Interviewer: An arginine sits in a loop of our target, a STAS/SEC14 domain-containing protein from Pontibacter, at a site rich in aromatic rings.

The target is: MVLSSTPYHHVEYYQPHNVIVSQWYGACSSEEYREALYTFLNFVRSNNVPYAISDRRMLPSISLEDLEWTLDEYLEDFCKLPLKRYAFINSFDPVAEKQIQQLIEREKQLPFPFKIKVFQDLTSAYRWVLEEDEV

The starting nanobody is: EVQLVESGGGLVQPGRSLTLSCAASGFTVSGVFMGWYRQAPGKQRELVAAIFREYTIYADSVKGRFTISRDNAKNSIYLQMNSLRPEDTALYYCAAEVELPLFDPYWGQGTQVTVSS

The predicted pose of the binder on its target:
Amino acid sequence: MVLSSTPYHHVEYYQPHNVIVSQWYGACSSEEYREALYTFLNFVRSNNVPYAISDRRMLPSISLEDLEWTLDEYLEDFCKLPLKRYAFINSFDPVAEKQIQQLIEREKQLPFPFKIKVFQDLTSAYRWVLEEDEV
Amino acid sequence: EVQLVESGGGLVQPGRSLTLSCAASGFTVSGVFMGWYRQAPGKQRELVAAIFREYTIYADSVKGRFTISRDNAKNSIYLQMNSLRPEDTALYYCAAEVELPLFDPYWGQGTQVTVSS
């Protein structure tokens, strides 16, 4: 089920597996970037979604202002989501990859109720988010 | 049935150009994450370039020399390789992420590019 689709961002819900996949394609404005993050957040919260993948392979670096906003404001709401597992897929852009590392480091400083891991491909991320928790 | 067929590889001298083609069947290339990967003997397969919708990205080693493109009418993607170097020698693969729930890419058989004097 496609939840959102723009020239720069695609969000799809795979209901049989209860996974939201957020995929990014190219640069967008600050308003578009921030709106896309809250679109994802609202879907997860409203549907009590347990598993999410953020595919950032095609996402270039964001502005310093948007990075600071993400770190200082967005992550406070993100850490309250009802997720069990959230996977990042690293950007192919080296500057954006460093920005993802900054996000991961800040997330370690917050009281997250869910697991976060970084991957290089969709296959590995998908397998991990769907792993059984009972063991 | 999904198939990817690469062509256009060959032996070329350093500084020359080559165009690789990947003809797709069993799916429409528009709206599909596709890429070119390469593998030199004894090395791991690495991304060269990727295209999805209107966005492209390149490995640092090929930026400014290589261009990925898509032709929806021919259901194909291409890799224009300019200013070829001996280190570009590799088997080049086309890949497509056709079915998102499975997340397993389809791969072509590869086309060899050899750059030498």

How do they meet?

Designer: Every structure and binding outcome here is computed rather than measured. Numbering runs sequentially along each chain. That arginine, Arg57, forms a salt bridge with Glu97 in the binder's CDR3, a loop that also reaches target Tyr14 and Tyr126. CDR2 lies against target Tyr25 and Met58.

Interviewer: If a mutant with phenylalanine 33 to tyrosine, alanine 50 to leucine and phenylalanine 52 to arginine were built, would it outbind the starting nanobody?

Designer: Probably not; it is predicted to fall short. In CDR1, residue 33 keeps target Met58 but trades Arg57 and Phe92 for Gln23. In CDR2, Leu50 leans more on Met58, and Arg52 retains the old partners. No single change can be blamed.

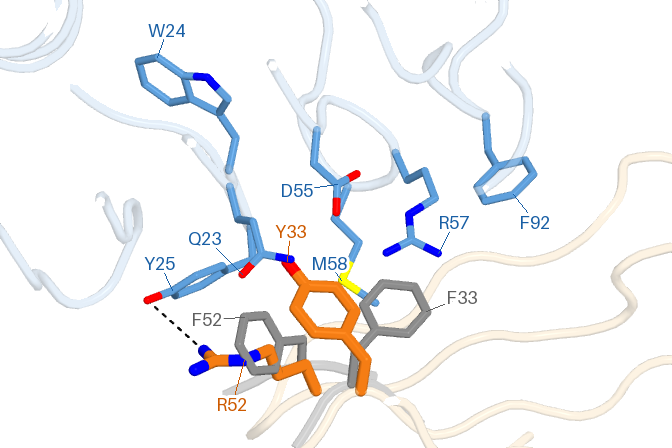
Phenylalanine 33 to tyrosine and phenylalanine 52 to arginine, old side chains gray and new orange, with target Arg57, Met58 and Phe92 in blue. Only one of the repeated predictions is pictured each time, with dashes for its possible hydrogen bonds; the text counts only contacts that most of the models share.

Interviewer: What would you expect from phenylalanine 52 to threonine, tyrosine 55 to leucine and glutamate 97 to alanine?

Designer: Much weaker predicted binding. No reliable arrangement of the complex emerges. Alanine cannot keep the salt bridge to target Arg57, a plausible cause, though both CDR2 rings against target Tyr25 disappear too.

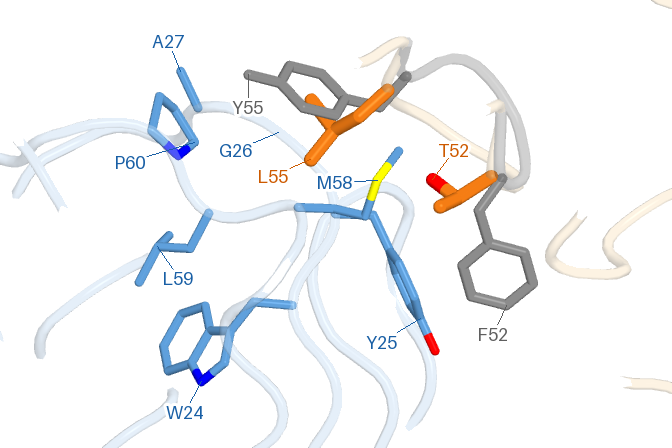
Tyrosine 55 to leucine and phenylalanine 52 to threonine, overlaid on the parent's pose near target Tyr25 and Met58.

Interviewer: Is the phenylalanine 103 to tyrosine mutant worse at binding than the parent sequence?

Designer: No, they are predicted to be comparable. This CDR3 residue gains a hydrogen bond to target His17 and keeps Thr123 and Tyr126, but leaves Val21 and Leu122. The effects may cancel. Phenylalanine stays.

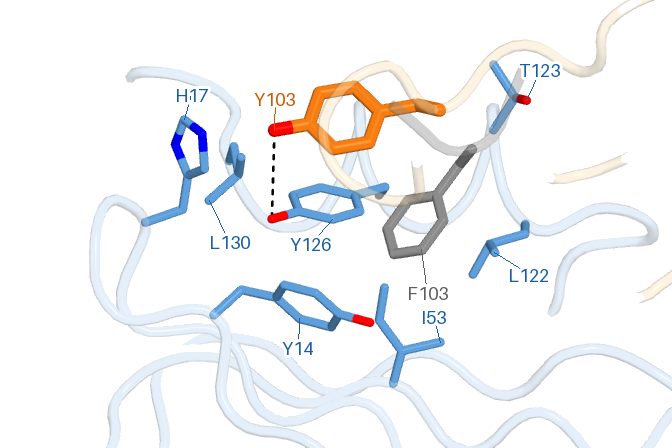
Phenylalanine 103 to tyrosine, with target His17, Leu122 and Tyr126.

Interviewer: Should tyrosine 55 to alanine go into affinity maturation?

Designer: Yes; it improves modelled binding, and this mutant becomes the parent sequence. The tyrosine rests on target Tyr25 and Gly26, the alanine on Tyr25 and Met58. Less bulk may let CDR2 settle better. Elsewhere, binder Leu102 gains target His17 and Tyr126, while binder Phe103 loses Leu122 and its backbone hydrogen bond to Thr123.

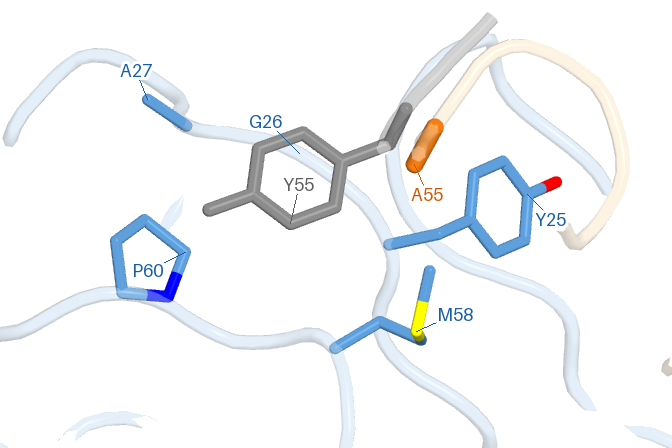
Tyrosine 55 to alanine, with target Tyr25, Gly26 and Met58.

Interviewer: Would combining phenylalanine 33 to histidine, phenylalanine 103 to valine and aspartate 104 to arginine beat that parent?

Designer: Probably not; computed binding drops. His33 loses target Met58, although Val103 picks up Leu122 and Tyr126. In CDR3, Arg104 gives up aspartate's salt bridge to target Arg127. That charge reversal is a reasonable suspect, but it is not isolated.

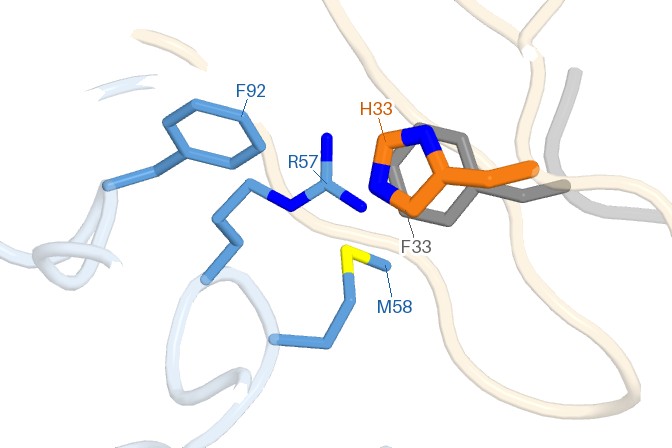
Phenylalanine 33 to histidine, with target Arg57, Met58 and Phe92.

Interviewer: What might alanine 50 to tyrosine, glutamate 97 to aspartate and leucine 102 to isoleucine do to binding?

Designer: Weaken it sharply, by prediction, leaving no trustworthy pose. Aspartate may be too short to reach target Arg57, or tyrosine may crowd Met58 and Phe92, which the alanine only grazes. Isoleucine could also disturb packing against target His17 and Tyr126.

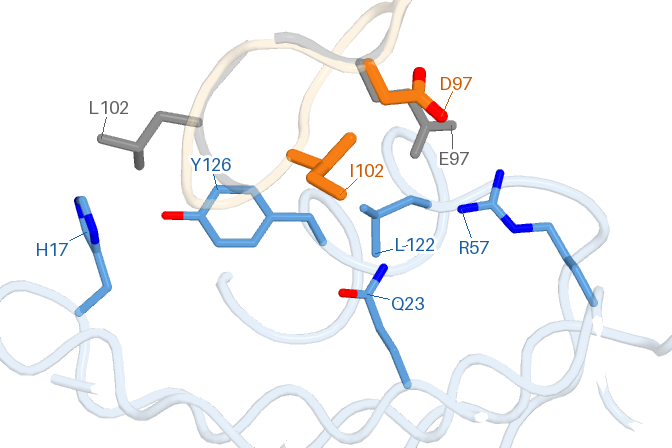
Leucine 102 to isoleucine and glutamate 97 to aspartate, overlaid on the parent's pose near target His17, Arg57 and Tyr126.

Interviewer: Does glutamate 99 to phenylalanine make a worse binder?

Designer: No, the predictions are about level. Neither side chain at this CDR3 position holds a steady target contact. Binder Phe103 regains its backbone hydrogen bond to target Thr123, while binder Leu102 loses His17. The parent sequence stands.

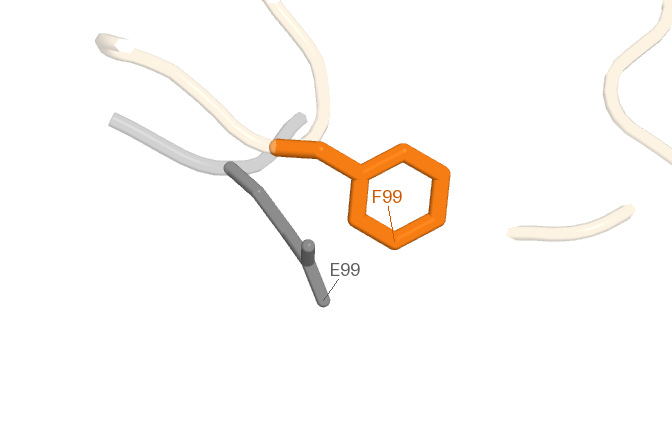
Glutamate 99 to phenylalanine, with no target residue near enough to draw.

Interviewer: Is aspartate 104 to glutamate worth including?

Designer: It is optional; predicted binding hardly moves, so aspartate stays. Both acids pair with target Arg127, suggesting that charge matters more here than length.

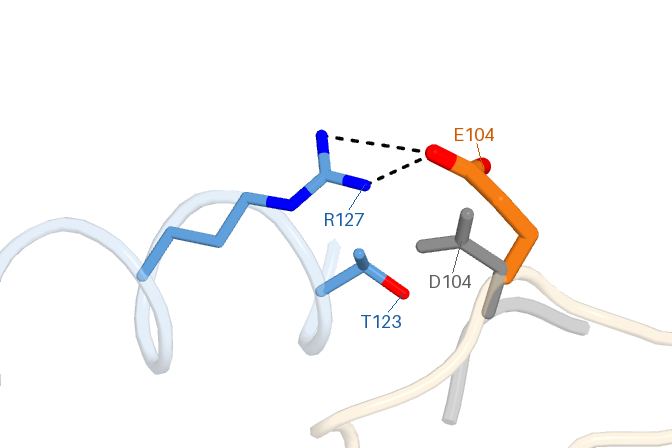
Aspartate 104 to glutamate, with target Thr123 and Arg127.

Interviewer: Suppose a mutant carries glutamate 99 to phenylalanine, leucine 102 to valine and proline 105 to leucine. Would it beat the parent sequence?

Designer: Most likely, yes; modelled binding improves, and all three CDR3 changes carry forward. Phe99 now lies against target Tyr14 and Tyr126, which binder Pro101 releases. Val102 keeps Tyr126 but loses His17. Leu105 makes a backbone hydrogen bond to target Thr123, which proline only brushes, and binder Glu97 gains one to the backbone of target Leu122. Since Phe99 alone makes little difference, its companions may reshape the loop to bring the ring into play.

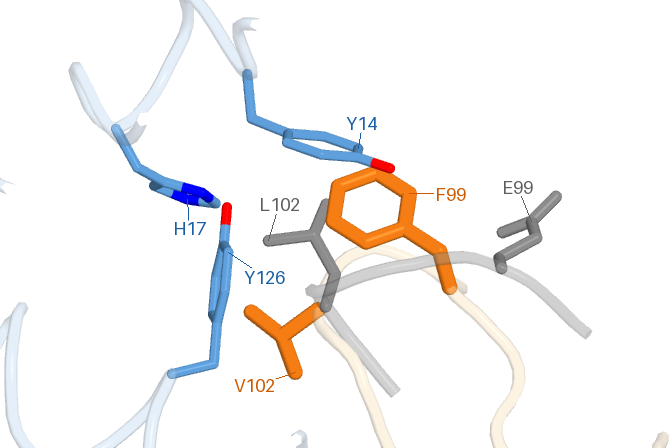
Leucine 102 to valine and glutamate 99 to phenylalanine, with target Tyr14, His17 and Tyr126.

Interviewer: What effect, if any, do you expect from alanine 55 to valine?

Designer: Weaker predicted binding. In this parent, Ala55 touches only target Tyr25, and valine adds Met58, so the contacts don't explain the decline. Perhaps a branched side chain sits awkwardly here.

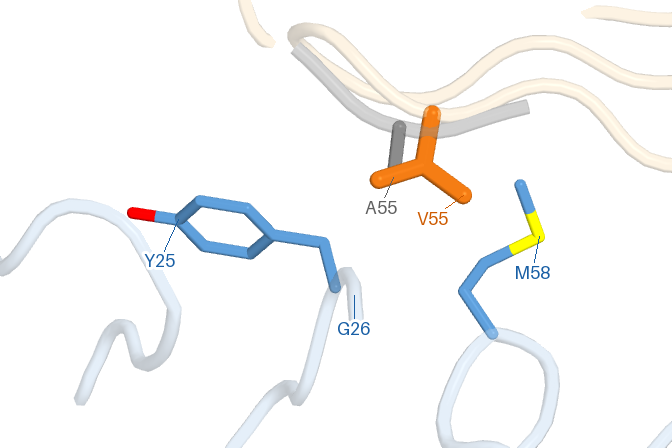
Alanine 55 to valine, with target Tyr25, Gly26 and Met58.

Interviewer: Is the glutamate 97 to tyrosine mutant a poorer binder than its parent?

Designer: Yes, far poorer in the prediction, with no dependable placement. Despite sitting near the like-charged target Asp121, glutamate pairs with Arg57 and bonds to the Leu122 backbone. A bulky, neutral ring presumably cannot take over that network.

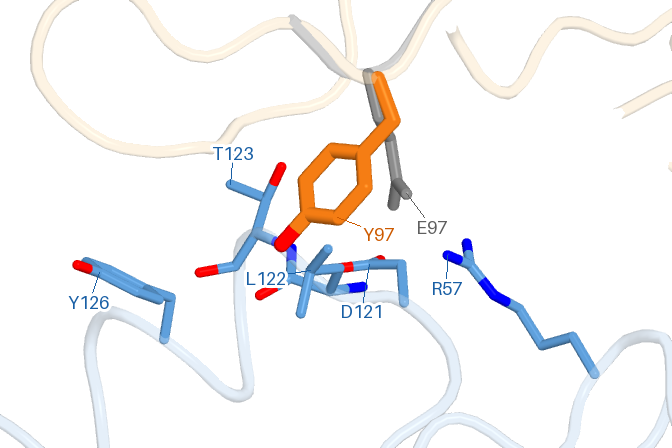
Glutamate 97 to tyrosine, overlaid on the parent's pose near target Arg57, Asp121 and Leu122.

Interviewer: Does phenylalanine 52 to serine belong in affinity maturation?

Designer: Yes; predicted binding rises greatly, and serine joins the parent sequence. It keeps target Tyr25 and Met58 while losing Gln23. Binder Ala50 gains target Phe92, binder Arg53 swaps target His10 for the Thr6 backbone, and Glu97 adds a hydrogen bond to the target's Thr123 backbone. Removing the ring may let the whole face seat more closely.

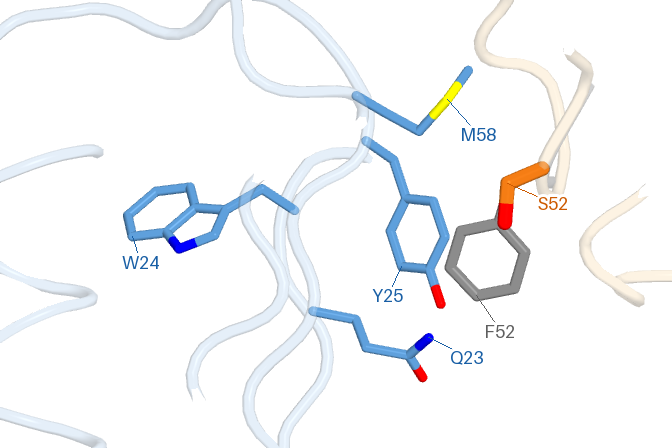
Phenylalanine 52 to serine, with target Gln23, Tyr25 and Met58.

Interviewer: If serine 52 to lysine were built, would it bind better still?

Designer: Probably not; it is predicted to fall far short. Lysine keeps target Tyr25 but loses Met58. Binder Ala50 comes off Phe92, Ala55 off Met58, and Glu97 off the Thr123 backbone. A long, charged side chain may wedge the surfaces apart.

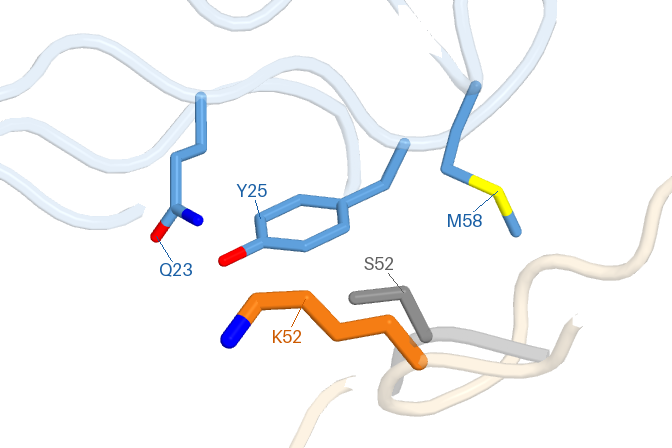
Serine 52 to lysine, with target Gln23, Tyr25 and Met58.

Interviewer: What should phenylalanine 99 to leucine do to binding strength?

Designer: The expectation is that it weakens. Leucine holds target Tyr14 but loses Tyr126, suggesting that it takes a broad ring to span both.

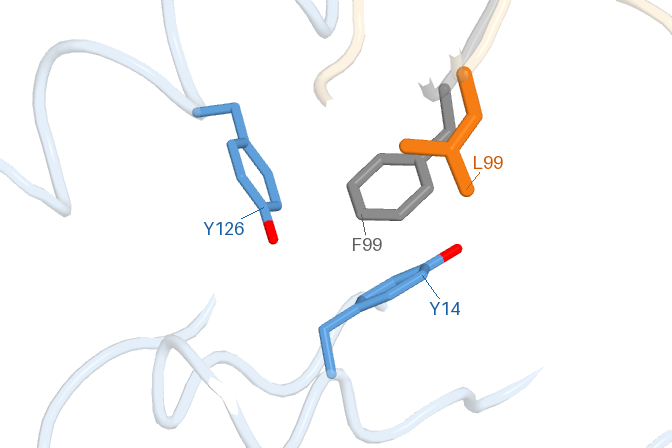
Phenylalanine 99 to leucine, with target Tyr14 and Tyr126.

Interviewer: Is a mutant with serine 52 to lysine, arginine 53 to aspartate and glutamate 97 to alanine worse than the parent sequence?

Designer: Yes, computed binding is far worse, and no credible complex emerges. Lysine is already costly alone, alanine removes the charge facing target Arg57, and aspartate may forfeit Arg53's contacts with target Thr6 and Tyr25. Their shares cannot be separated.

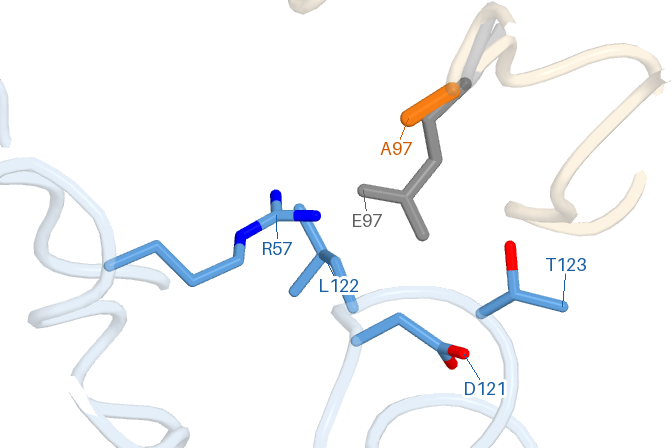
Glutamate 97 to alanine, overlaid on the parent's pose near target Arg57, Leu122 and Thr123.

Interviewer: Which design comes out best?

Designer: The one with Ser52, Ala55, Phe99, Val102 and Leu105. Its interface is confidently modelled, and its predicted binding is far better than the starting nanobody's.

Its sequence is: EVQLVESGGGLVQPGRSLTLSCAASGFTVSGVFMGWYRQAPGKQRELVAAISREATIYADSVKGRFTISRDNAKNSIYLQMNSLRPEDTALYYCAAEVFLPVFDLYWGQGTQVTVSS

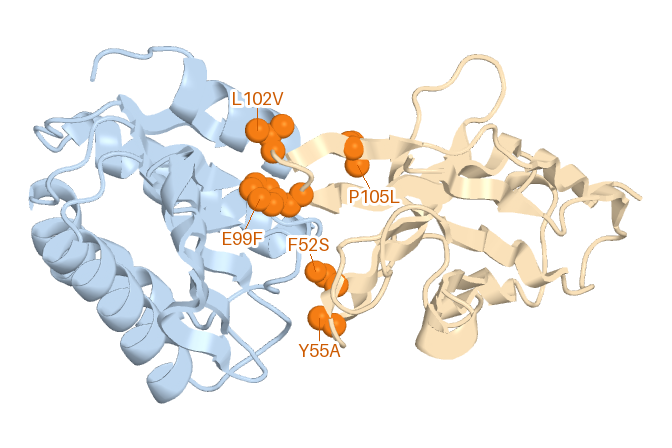
The final complex, target pale blue and binder pale orange, with side chains that differ from the start as orange spheres.

Interviewer: What does this target want from a binder?

Designer: The predictions favor glutamate at binder position 97, facing target Arg57 and the Leu122 and Thr123 backbone, and either acid at 104, facing target Arg127. They favor Phe99 across target Tyr14 and Tyr126, in the company of Val102 and Leu105, with an aromatic residue at 103 nearby. Binder Phe33, Ala50, Ile57 and framework Leu47 give target Phe92 a hydrophobic cover.

Against target Tyr25 and Met58, the predictions prefer small side chains: serine at 52 and alanine at 55. They argue against long or bulky residues at 52, even valine at 55, leucine in place of the ring at 99, and replacing Glu97, since every mutant lacking it fares far worse.